# Designing a minibinder for a Fido domain-containing protein

A lone tryptophan marks the binding site on our target, a Fido domain-containing protein. It shares a helix with several arginines, and the wider site also includes acidic residues and a proline-rich loop. The binder is an 87-residue helical miniprotein. None of these binders has been made or assayed, so all structures and binding effects are predictions.

Target sequence: MTDVRHLQIDEILAIARTVNGTEHSVRDMGLLVSAIERPRTNVFGAELYPTLHEKAAALLHSVARNHALIDGNKRTAWLAMRVFLRFNGVSAGAVPPPVSVAGPFVEDVAQDNIEVPAIAKCLSTWFPVS

Starting binder: DFFDFFIKFLNSDGFKKYIRKILKEIKEKAKKHSHHHSHHFEKYFHDYSEEELDEFVDALRDAFKELKRYMKEFSDDDDFKFFKFFK

Predicted structure:
Amino acid sequence: MTDVRHLQIDEILAIARTVNGTEHSVRDMGLLVSAIERPRTNVFGAELYPTLHEKAAALLHSVARNHALIDGNKRTAWLAMRVFLRFNGVSAGAVPPPVSVAGPFVEDVAQDNIEVPAIAKCLSTWFPVS
Amino acid sequence: DFFDFFIKFLNSDGFKKYIRKILKEIKEKAKKHSHHHSHHFEKYFHDYSEEELDEFVDALRDAFKELKRYMKEFSDDDDFKFFKFFK
Repeated sequence: MTDVRHLQIDEILAIARTVNGTEHSVRDMGLLVSAIERPRTNVFGAELYPTLHEKAAALLHSVARNHALIDGNKRTAWLAMRVFLRFNGVSAGAVPPPVSVAGPFVEDVAQDNIEVPAIAKCLSTWFPVS
Repeated sequence: DFFDFFIKFLNSDGFKKYIRKILKEIKEKAKKHSHHHSHHFEKYFHDYSEEELDEFVDALRDAFKELKRYMKEFSDDDDFKFFKFFK
């Protein structure tokens, strides 16, 4: 079937705890829920983010910048995006970006300097559907 | 270094047990908060089947291992920097 496997809120919290090494990282649970729900946004009967890479980009964009976590928003956002793509069969057969590219990229995402369609294009280049 | 130790942990039997413990603790804390928030978040927390847990554990393990691969492209000394870089 074509059902998309989405991250649950407890999964993103587990990622955050693993990354930060602490159990106390949530500043705003409502913003975290909003980030998890964003990939499923439907407007007038159509998905706003129809492809896996657009969904992953929306997730990354929301988690990296909405400050739902006290710390580690960018790291958690990157890992959440990668877990989402892996859930849905997007393999690591890609050439991953070097840290010197990935870091500024995530910083630009967090500062809202790059919009979801451009984020999705970058992700599709780095992590293509096989 | 710390990153190499972490990778050994990711490959161990203990990583799945650690994630299971974290998910359980997160669910238990959500139950405590339900008195104060009228249960509108409770629907986002659930019990995981072993298959669901395995799927999440495998995906997260592999995502962390990708970070290790990125570090190798620059040098072994870069392992320490990747956590600071994403802060």

Each variant is built from, and compared with, the best design so far, called the template. All substitutions are in the binder.

## F41Y

Binder Phe41 sits in a loop and rests against target Met29 and Val33. With tyrosine here, predicted binding is unchanged. The new ring keeps both contacts, and its hydroxyl appears to add nothing. A variant that merely ties is set aside, so the starting design remains the template.

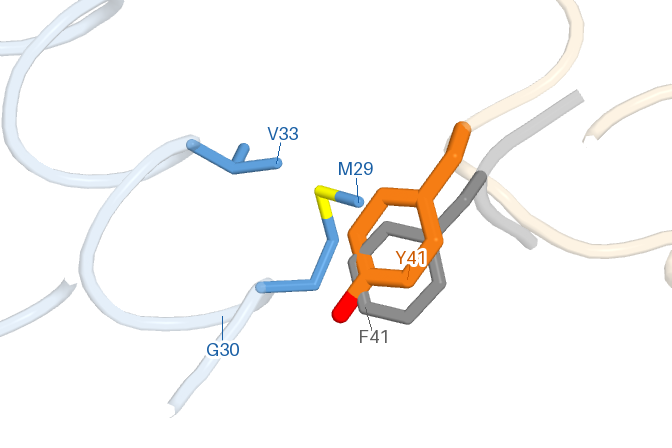
F41Y beside target Met29, Gly30 and Val33, with the old side chain gray, the new one orange and target residues blue. The close-ups each come from a single predicted structure, whose polar contacts are dashed; the text follows the consensus of the predictions, so the two can differ.

## Y18F, I22V, H46K and Y70W

In binder helix 2, Tyr18 grazes target Arg17 and Thr18, while Ile22 lies against target Ala14 and Arg17. The binder's loop residue His46 meets target Gln8, and its Tyr70, in helix 3, covers target Trp78, Pro96, Pro97 and Val99. Together these substitutions leave computed binding level.

Binder Trp70 retains target Trp78 and hydrogen-bonds to the Pro97 backbone. The binder's Phe18 settles on target Thr18, Val22 keeps the old partners, and Lys46 loosens. Small gains and losses may cancel.

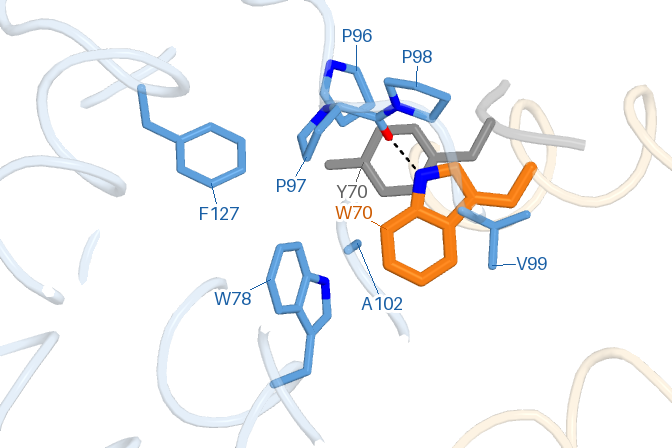
Y70W among target Trp78, Pro96 to Val99, Ala102 and Phe127.

## F86M

Phe86, in binder helix 4, touches target Arg75, Ala102 and Val106. The predicted effect of methionine is neutral. It lies against target Arg75, Trp78 and Val106, with a backbone-to-backbone hydrogen bond to Arg75. A flexible nonpolar chain apparently serves as well as the ring.

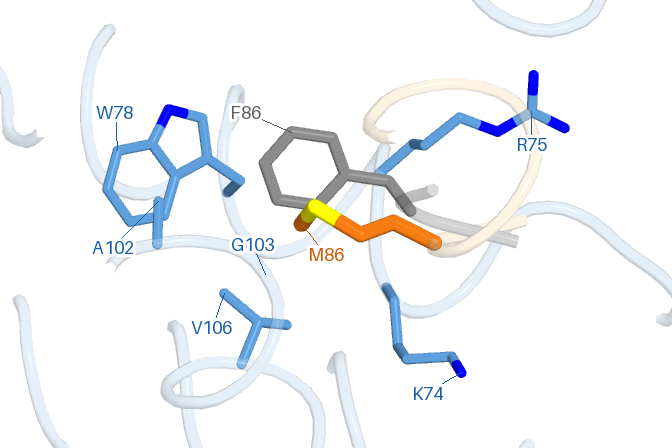
F86M near target Arg75, Trp78, Ala102 and Val106.

## Y18N

Binder Tyr18 only brushes target Arg17 and Thr18. Shortening it to asparagine makes no real difference to predicted binding. The new residue has no lasting target contact, which suggests that this position is peripheral.

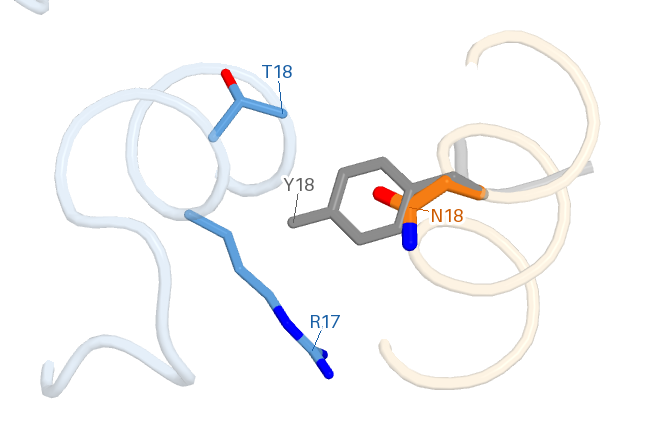
Y18N beside target Arg17 and Thr18.

## F56G, A63I, Y70I and E73V

All four positions belong to binder helix 3. Phe56 nestles among target Glu11, Ala14, Ile15, Val83 and Phe87, and Tyr70 covers target Trp78 and the proline-rich loop. Ala63 skims target Leu79, Arg82, Val83 and Arg86, and Glu73 just reaches target Pro98.

Computed binding goes down sharply. The binder can no longer be placed reliably, so there are no new contacts to interpret. Glycine removes a well-packed ring and tends to destabilize helices, making F56G a plausible cause, although this variant does not isolate it.

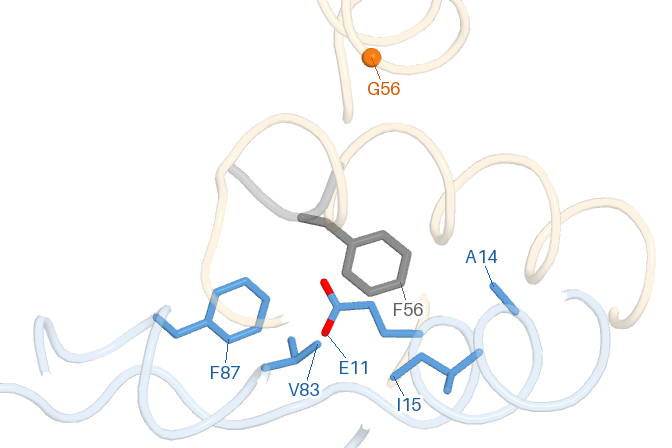
F56G, laid onto the template's pose, among target Glu11, Ala14, Ile15, Val83 and Phe87.

## E73W

Binder Glu73 makes only glancing contact with target Pro98. Predicted binding holds steady with tryptophan in its place. The indole leans on target Pro96, but this contact may be too exposed to contribute much.

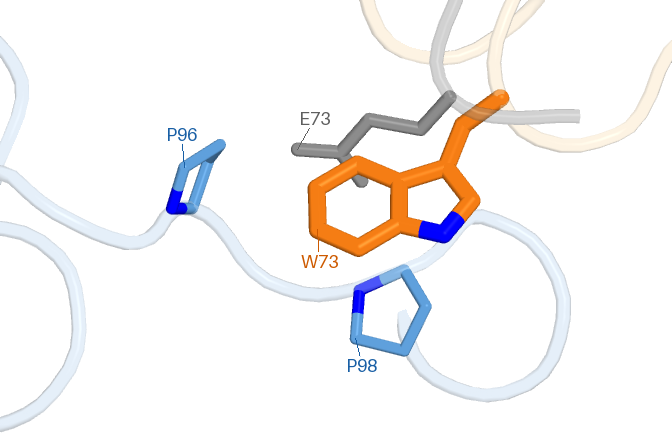
E73W next to target Pro96 and Pro98.

## L67Q

Leu67, in binder helix 3, lies just within reach of target Trp78 and Leu79. Glutamine is predicted neither to improve nor to impair binding. It touches the same pair just as lightly, so there was probably little hydrophobic packing to lose.

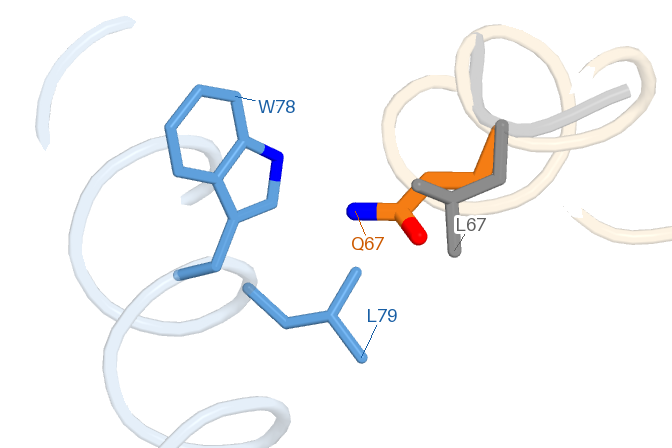
L67Q facing target Trp78 and Leu79.

## F41W

This substitution enlarges the binder ring that rests on target Met29 and Val33. Computed binding stays about the same. Tryptophan also reaches target Gly30, but wider coverage of this patch seems to be worth little.

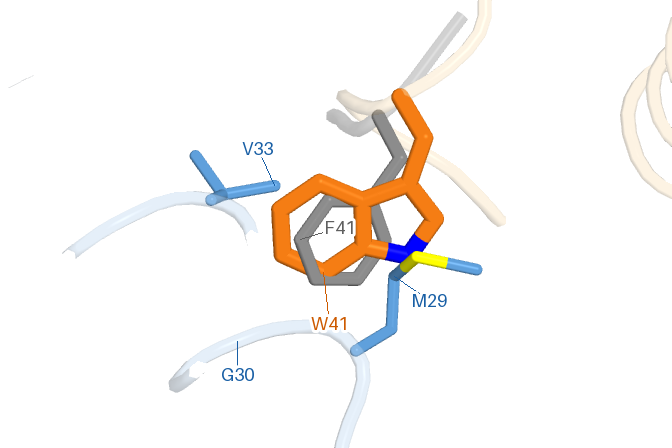
F41W with target Met29, Gly30 and Val33.

## F74W

Phe74, in binder helix 3, contacts target Val99. Exchanging it for tryptophan has no appreciable predicted effect. The larger ring still meets only that valine, so its extra surface probably goes unused.

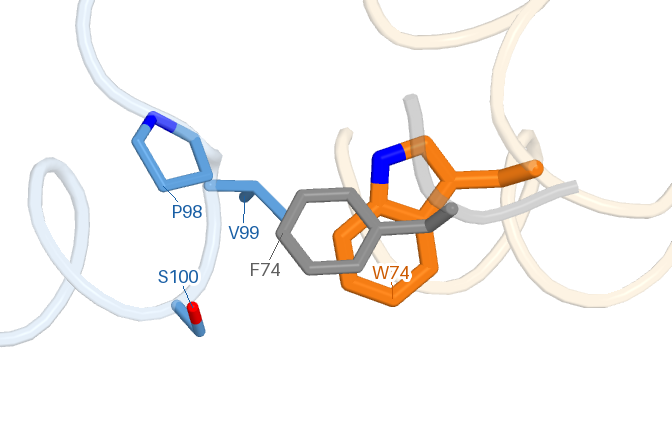
F74W near target Pro98, Val99 and Ser100.

## F41Y, F74Q, D79G and K87G

Binder Phe41 touches target Met29 and Val33, and binder Phe74 touches target Val99. The binder's loop residue Asp79 has no regular partner, while its terminal Lys87 makes a backbone hydrogen bond to target Lys74. Predicted binding is essentially unchanged by the four substitutions.

The binder's Tyr41 and Gln74 keep the old contacts, and Gly79 stays free. Its Gly87 loses the hydrogen bond and only grazes target Arg75, suggesting that the bond is dispensable.

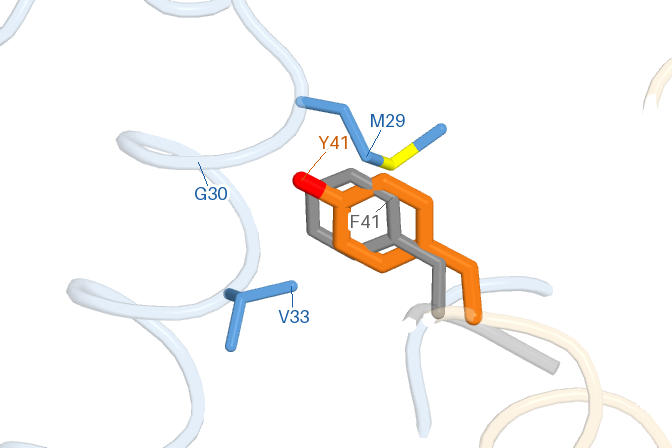
F41Y in the combined variant, with target Met29, Gly30 and Val33.

## F41R

Here a charged chain replaces binder Phe41 at target Met29 and Val33. The predicted effect is negligible. Arginine makes no persistent contact with the target, so the ring's packing probably contributes little.

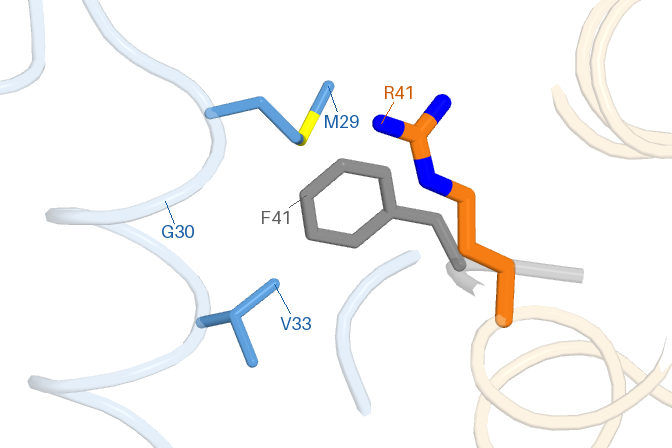
F41R with target Met29, Gly30 and Val33.

## Y48K

Tyr48, in a binder loop, lies against target Asp10 and Glu11 and hydrogen-bonds to both. Lysine is predicted to improve binding, and this variant becomes the template.

Binder Lys48 forms salt bridges with both acids and a hydrogen bond to target Gln8. A positive charge likely complements two adjacent carboxylates better than a neutral hydroxyl does. Nearby, binder Glu52 gains a backbone hydrogen bond to target Arg5, although some nonpolar contacts lapse elsewhere.

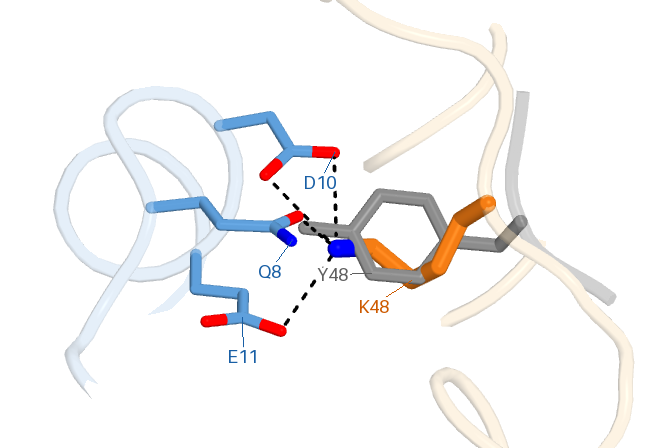
Y48K beside target Gln8, Asp10 and Glu11.

## L23P, E52K, F56H and Y70R

Leu23, in binder helix 2, touches target Asp10 and Ala14. Along binder helix 3, Glu52 bonds to target Arg5, Phe56 fills the pocket around target Ile15 and Phe87, and Tyr70 now rests on target Pro96. The predicted effect is strongly negative, and the template stands.

The binder adopts a different pose in which none of the new residues holds a target contact. Proline may disrupt helix 2, lysine may repel target Arg5, and the aromatic positions both become more polar. These possible causes cannot be separated.

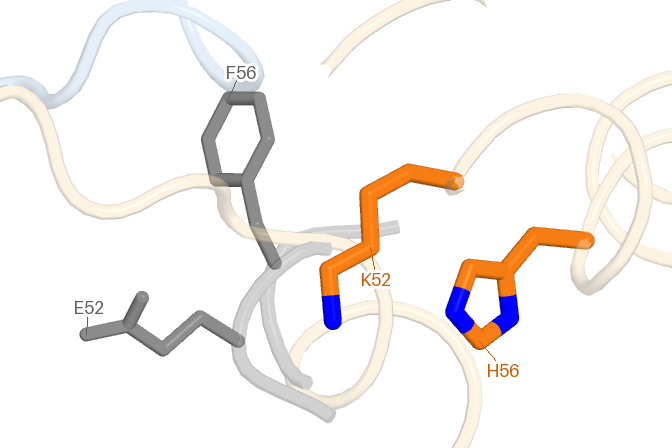
F56H and E52K, with the template laid onto the variant's pose and no target residue close enough to draw.

## H39P

Binder His39 lies in a loop and has no stable target partner. With proline, computed binding is much as before. The new residue also stays clear of the target, and a loop presumably accommodates its constrained backbone more easily than a helix would.

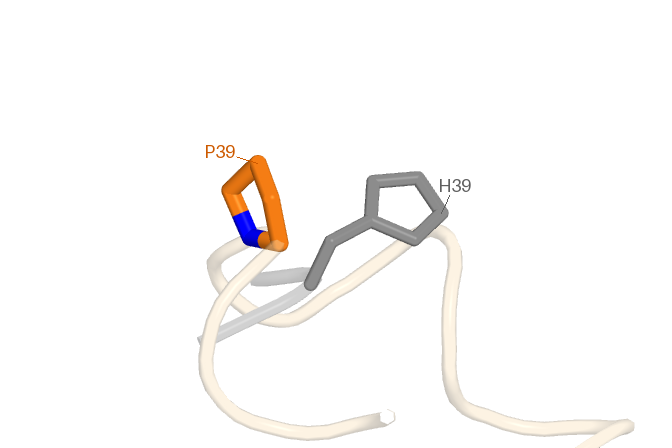
H39P, with no target residue near enough to show.

## F41S, F45V, E66V and K87Q

In the binder's loop, Phe41 covers target Met29, Gly30 and Val33, and Phe45 covers target Ile9, Asp10 and Leu13. Binder Glu66, in helix 3, forms salt bridges with target Arg82 and Arg86, while binder Lys87 brushes target Asp71. Predicted binding is about the same after all four are replaced.

The binder's Ser41 lets go, Val45 only skims target Ile9, and Gln87 remains marginal. Its Val66 gives up the salt bridges and meets target Pro96. Either the lost contacts matter little, or new packing of binder Ala59 and Ala63 against the two arginines compensates.

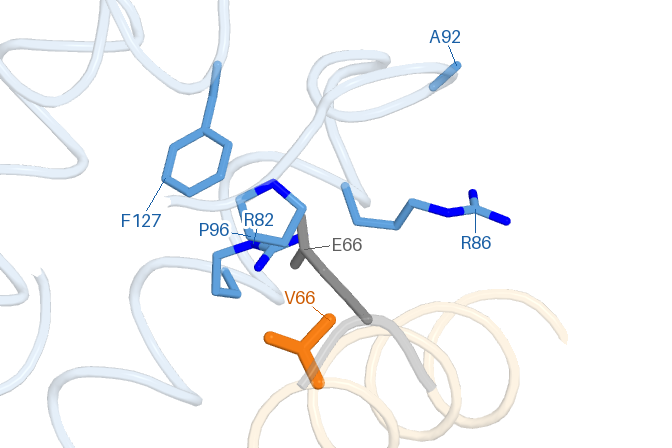
E66V among target Arg82, Arg86, Ala92, Pro96 and Phe127.

## F2I, F64L, L67Y and E73Q

Phe2, in binder helix 1, has no steady partner on the target. In binder helix 3, Phe64 touches target Thr18 and Leu79, Leu67 grazes target Trp78 and Leu79, and Glu73 is now free. Computed binding goes up, and all four substitutions join Y48K in the template.

Binder Tyr67 fits against target Arg75 and Leu79, and binder Gln73 hydrogen-bonds to the backbone of target Val99. The binder's Leu64 keeps only target Leu79, Ile2 remains free, and Tyr70 gains contact with target Trp78 and Ala102. Helix 3 may sit more snugly as a whole, but no single substitution can take the credit.

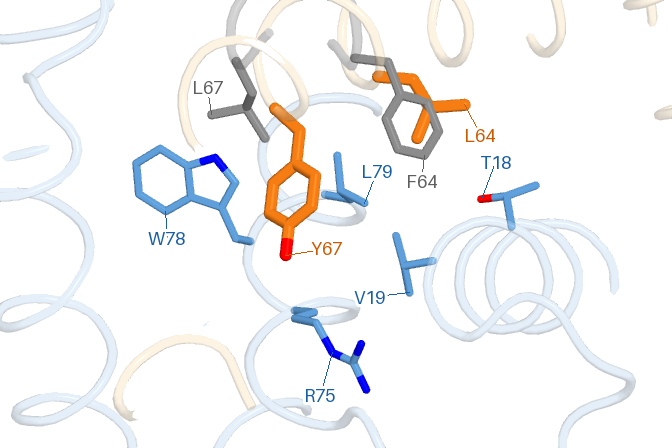
L67Y and F64L with target Thr18, Val19, Arg75, Trp78 and Leu79.

## L23I, K48A, E52S and A59V

Binder Leu23 touches target Asp10, and binder Lys48 pairs with target Asp10 and Glu11. In binder helix 3, Glu52 bonds to target Arg5, and Ala59 sits against target Val83 and Phe87. Predicted binding is reduced, so the template is kept.

The pose shifts, with binder Ala48 out of contact and Ser52 scarcely reaching target Arg5. The binder's Ile23 adds target Ala14 and its Val59 adds target Arg86, but that arginine loses its salt bridge to binder Asp62. Removing the lysine's charge is a likely contributor, given Y48K, although the bulkier valine could also displace the helix.

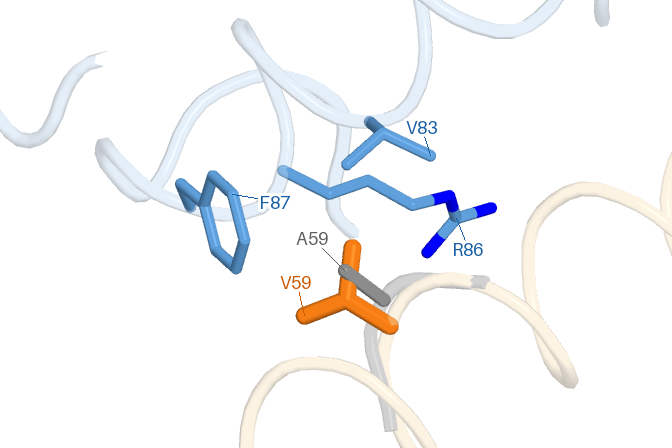
A59V facing target Val83, Arg86 and Phe87.

## F56N

Binder Phe56 bridges two target helices, touching Glu11, Ala14 and Ile15 on one and Val83 and Phe87 on the other. Asparagine is predicted to impair binding severely, and the variant is dropped. No dependable bound arrangement emerges. A short polar amide probably cannot fill this largely nonpolar pocket, an explanation that also fits the variants containing glycine or histidine here.

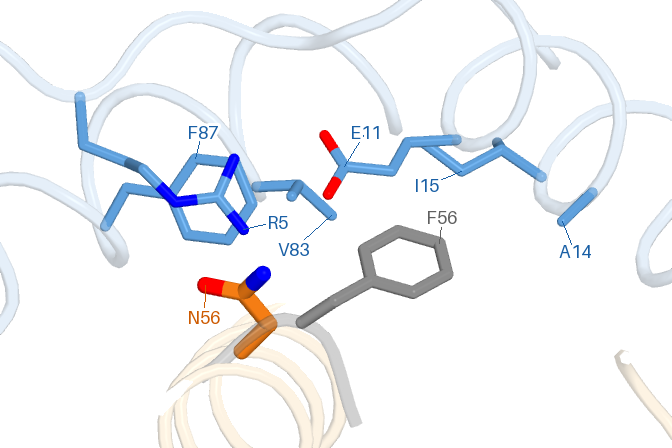
F56N, laid onto the template's pose, among target Arg5, Glu11, Ala14, Ile15, Val83 and Phe87.

## K87G

The binder's terminal Lys87 lightly touches target Lys74 and Arg75. Removing its side chain leaves predicted binding unchanged, and the template stays. Glycine still brushes target Arg75, consistent with a loosely held chain end.

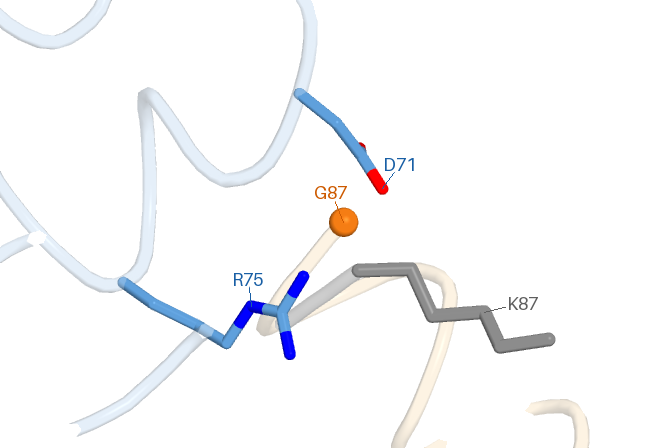
K87G near target Asp71 and Arg75.

## The final design: F2I, Y48K, F64L, L67Y and E73Q

The best design carries these five substitutions. Its predicted binding is improved over the start, and its interface is modelled with confidence.

Final binder: DIFDFFIKFLNSDGFKKYIRKILKEIKEKAKKHSHHHSHHFEKYFHDKSEEELDEFVDALRDALKEYKRYMKQFSDDDDFKFFKFFK

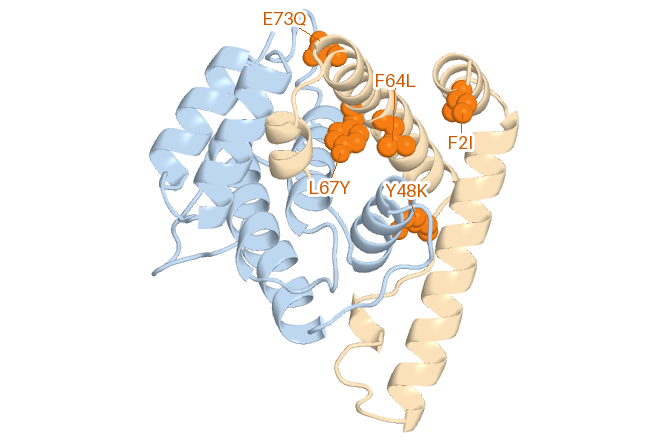
The whole final complex, with the target pale blue, the binder pale orange and side chains that differ from the start as orange spheres.

## What this target wants from a binder

Above all, the predictions favor a large nonpolar ring at binder position 56, between the target helices bearing Ile15 and Phe87. They also favor a positive charge at binder position 48, facing target Asp10 and Glu11. Single substitutions support both conclusions.

Further along binder helix 3, they favor Leu64, Tyr67 and Gln73, though these arrive only as a set with Ile2. The set supplies an aromatic ring against target Arg75 and Leu79 and an amide for the backbone of target Val99. Binder position 70 appears to accept tyrosine or tryptophan beside target Trp78.

Binder positions 18, 39, 41, 74, 86 and 87 tolerate the replacements tried, and simply adding a larger ring at 41, 73 or 74 brings no predicted gain. The computations argue most clearly against a small or polar residue at position 56. More tentatively, because the evidence comes from combined substitutions, they discourage alanine at 48, a nonaromatic residue at 70 and proline within binder helix 2.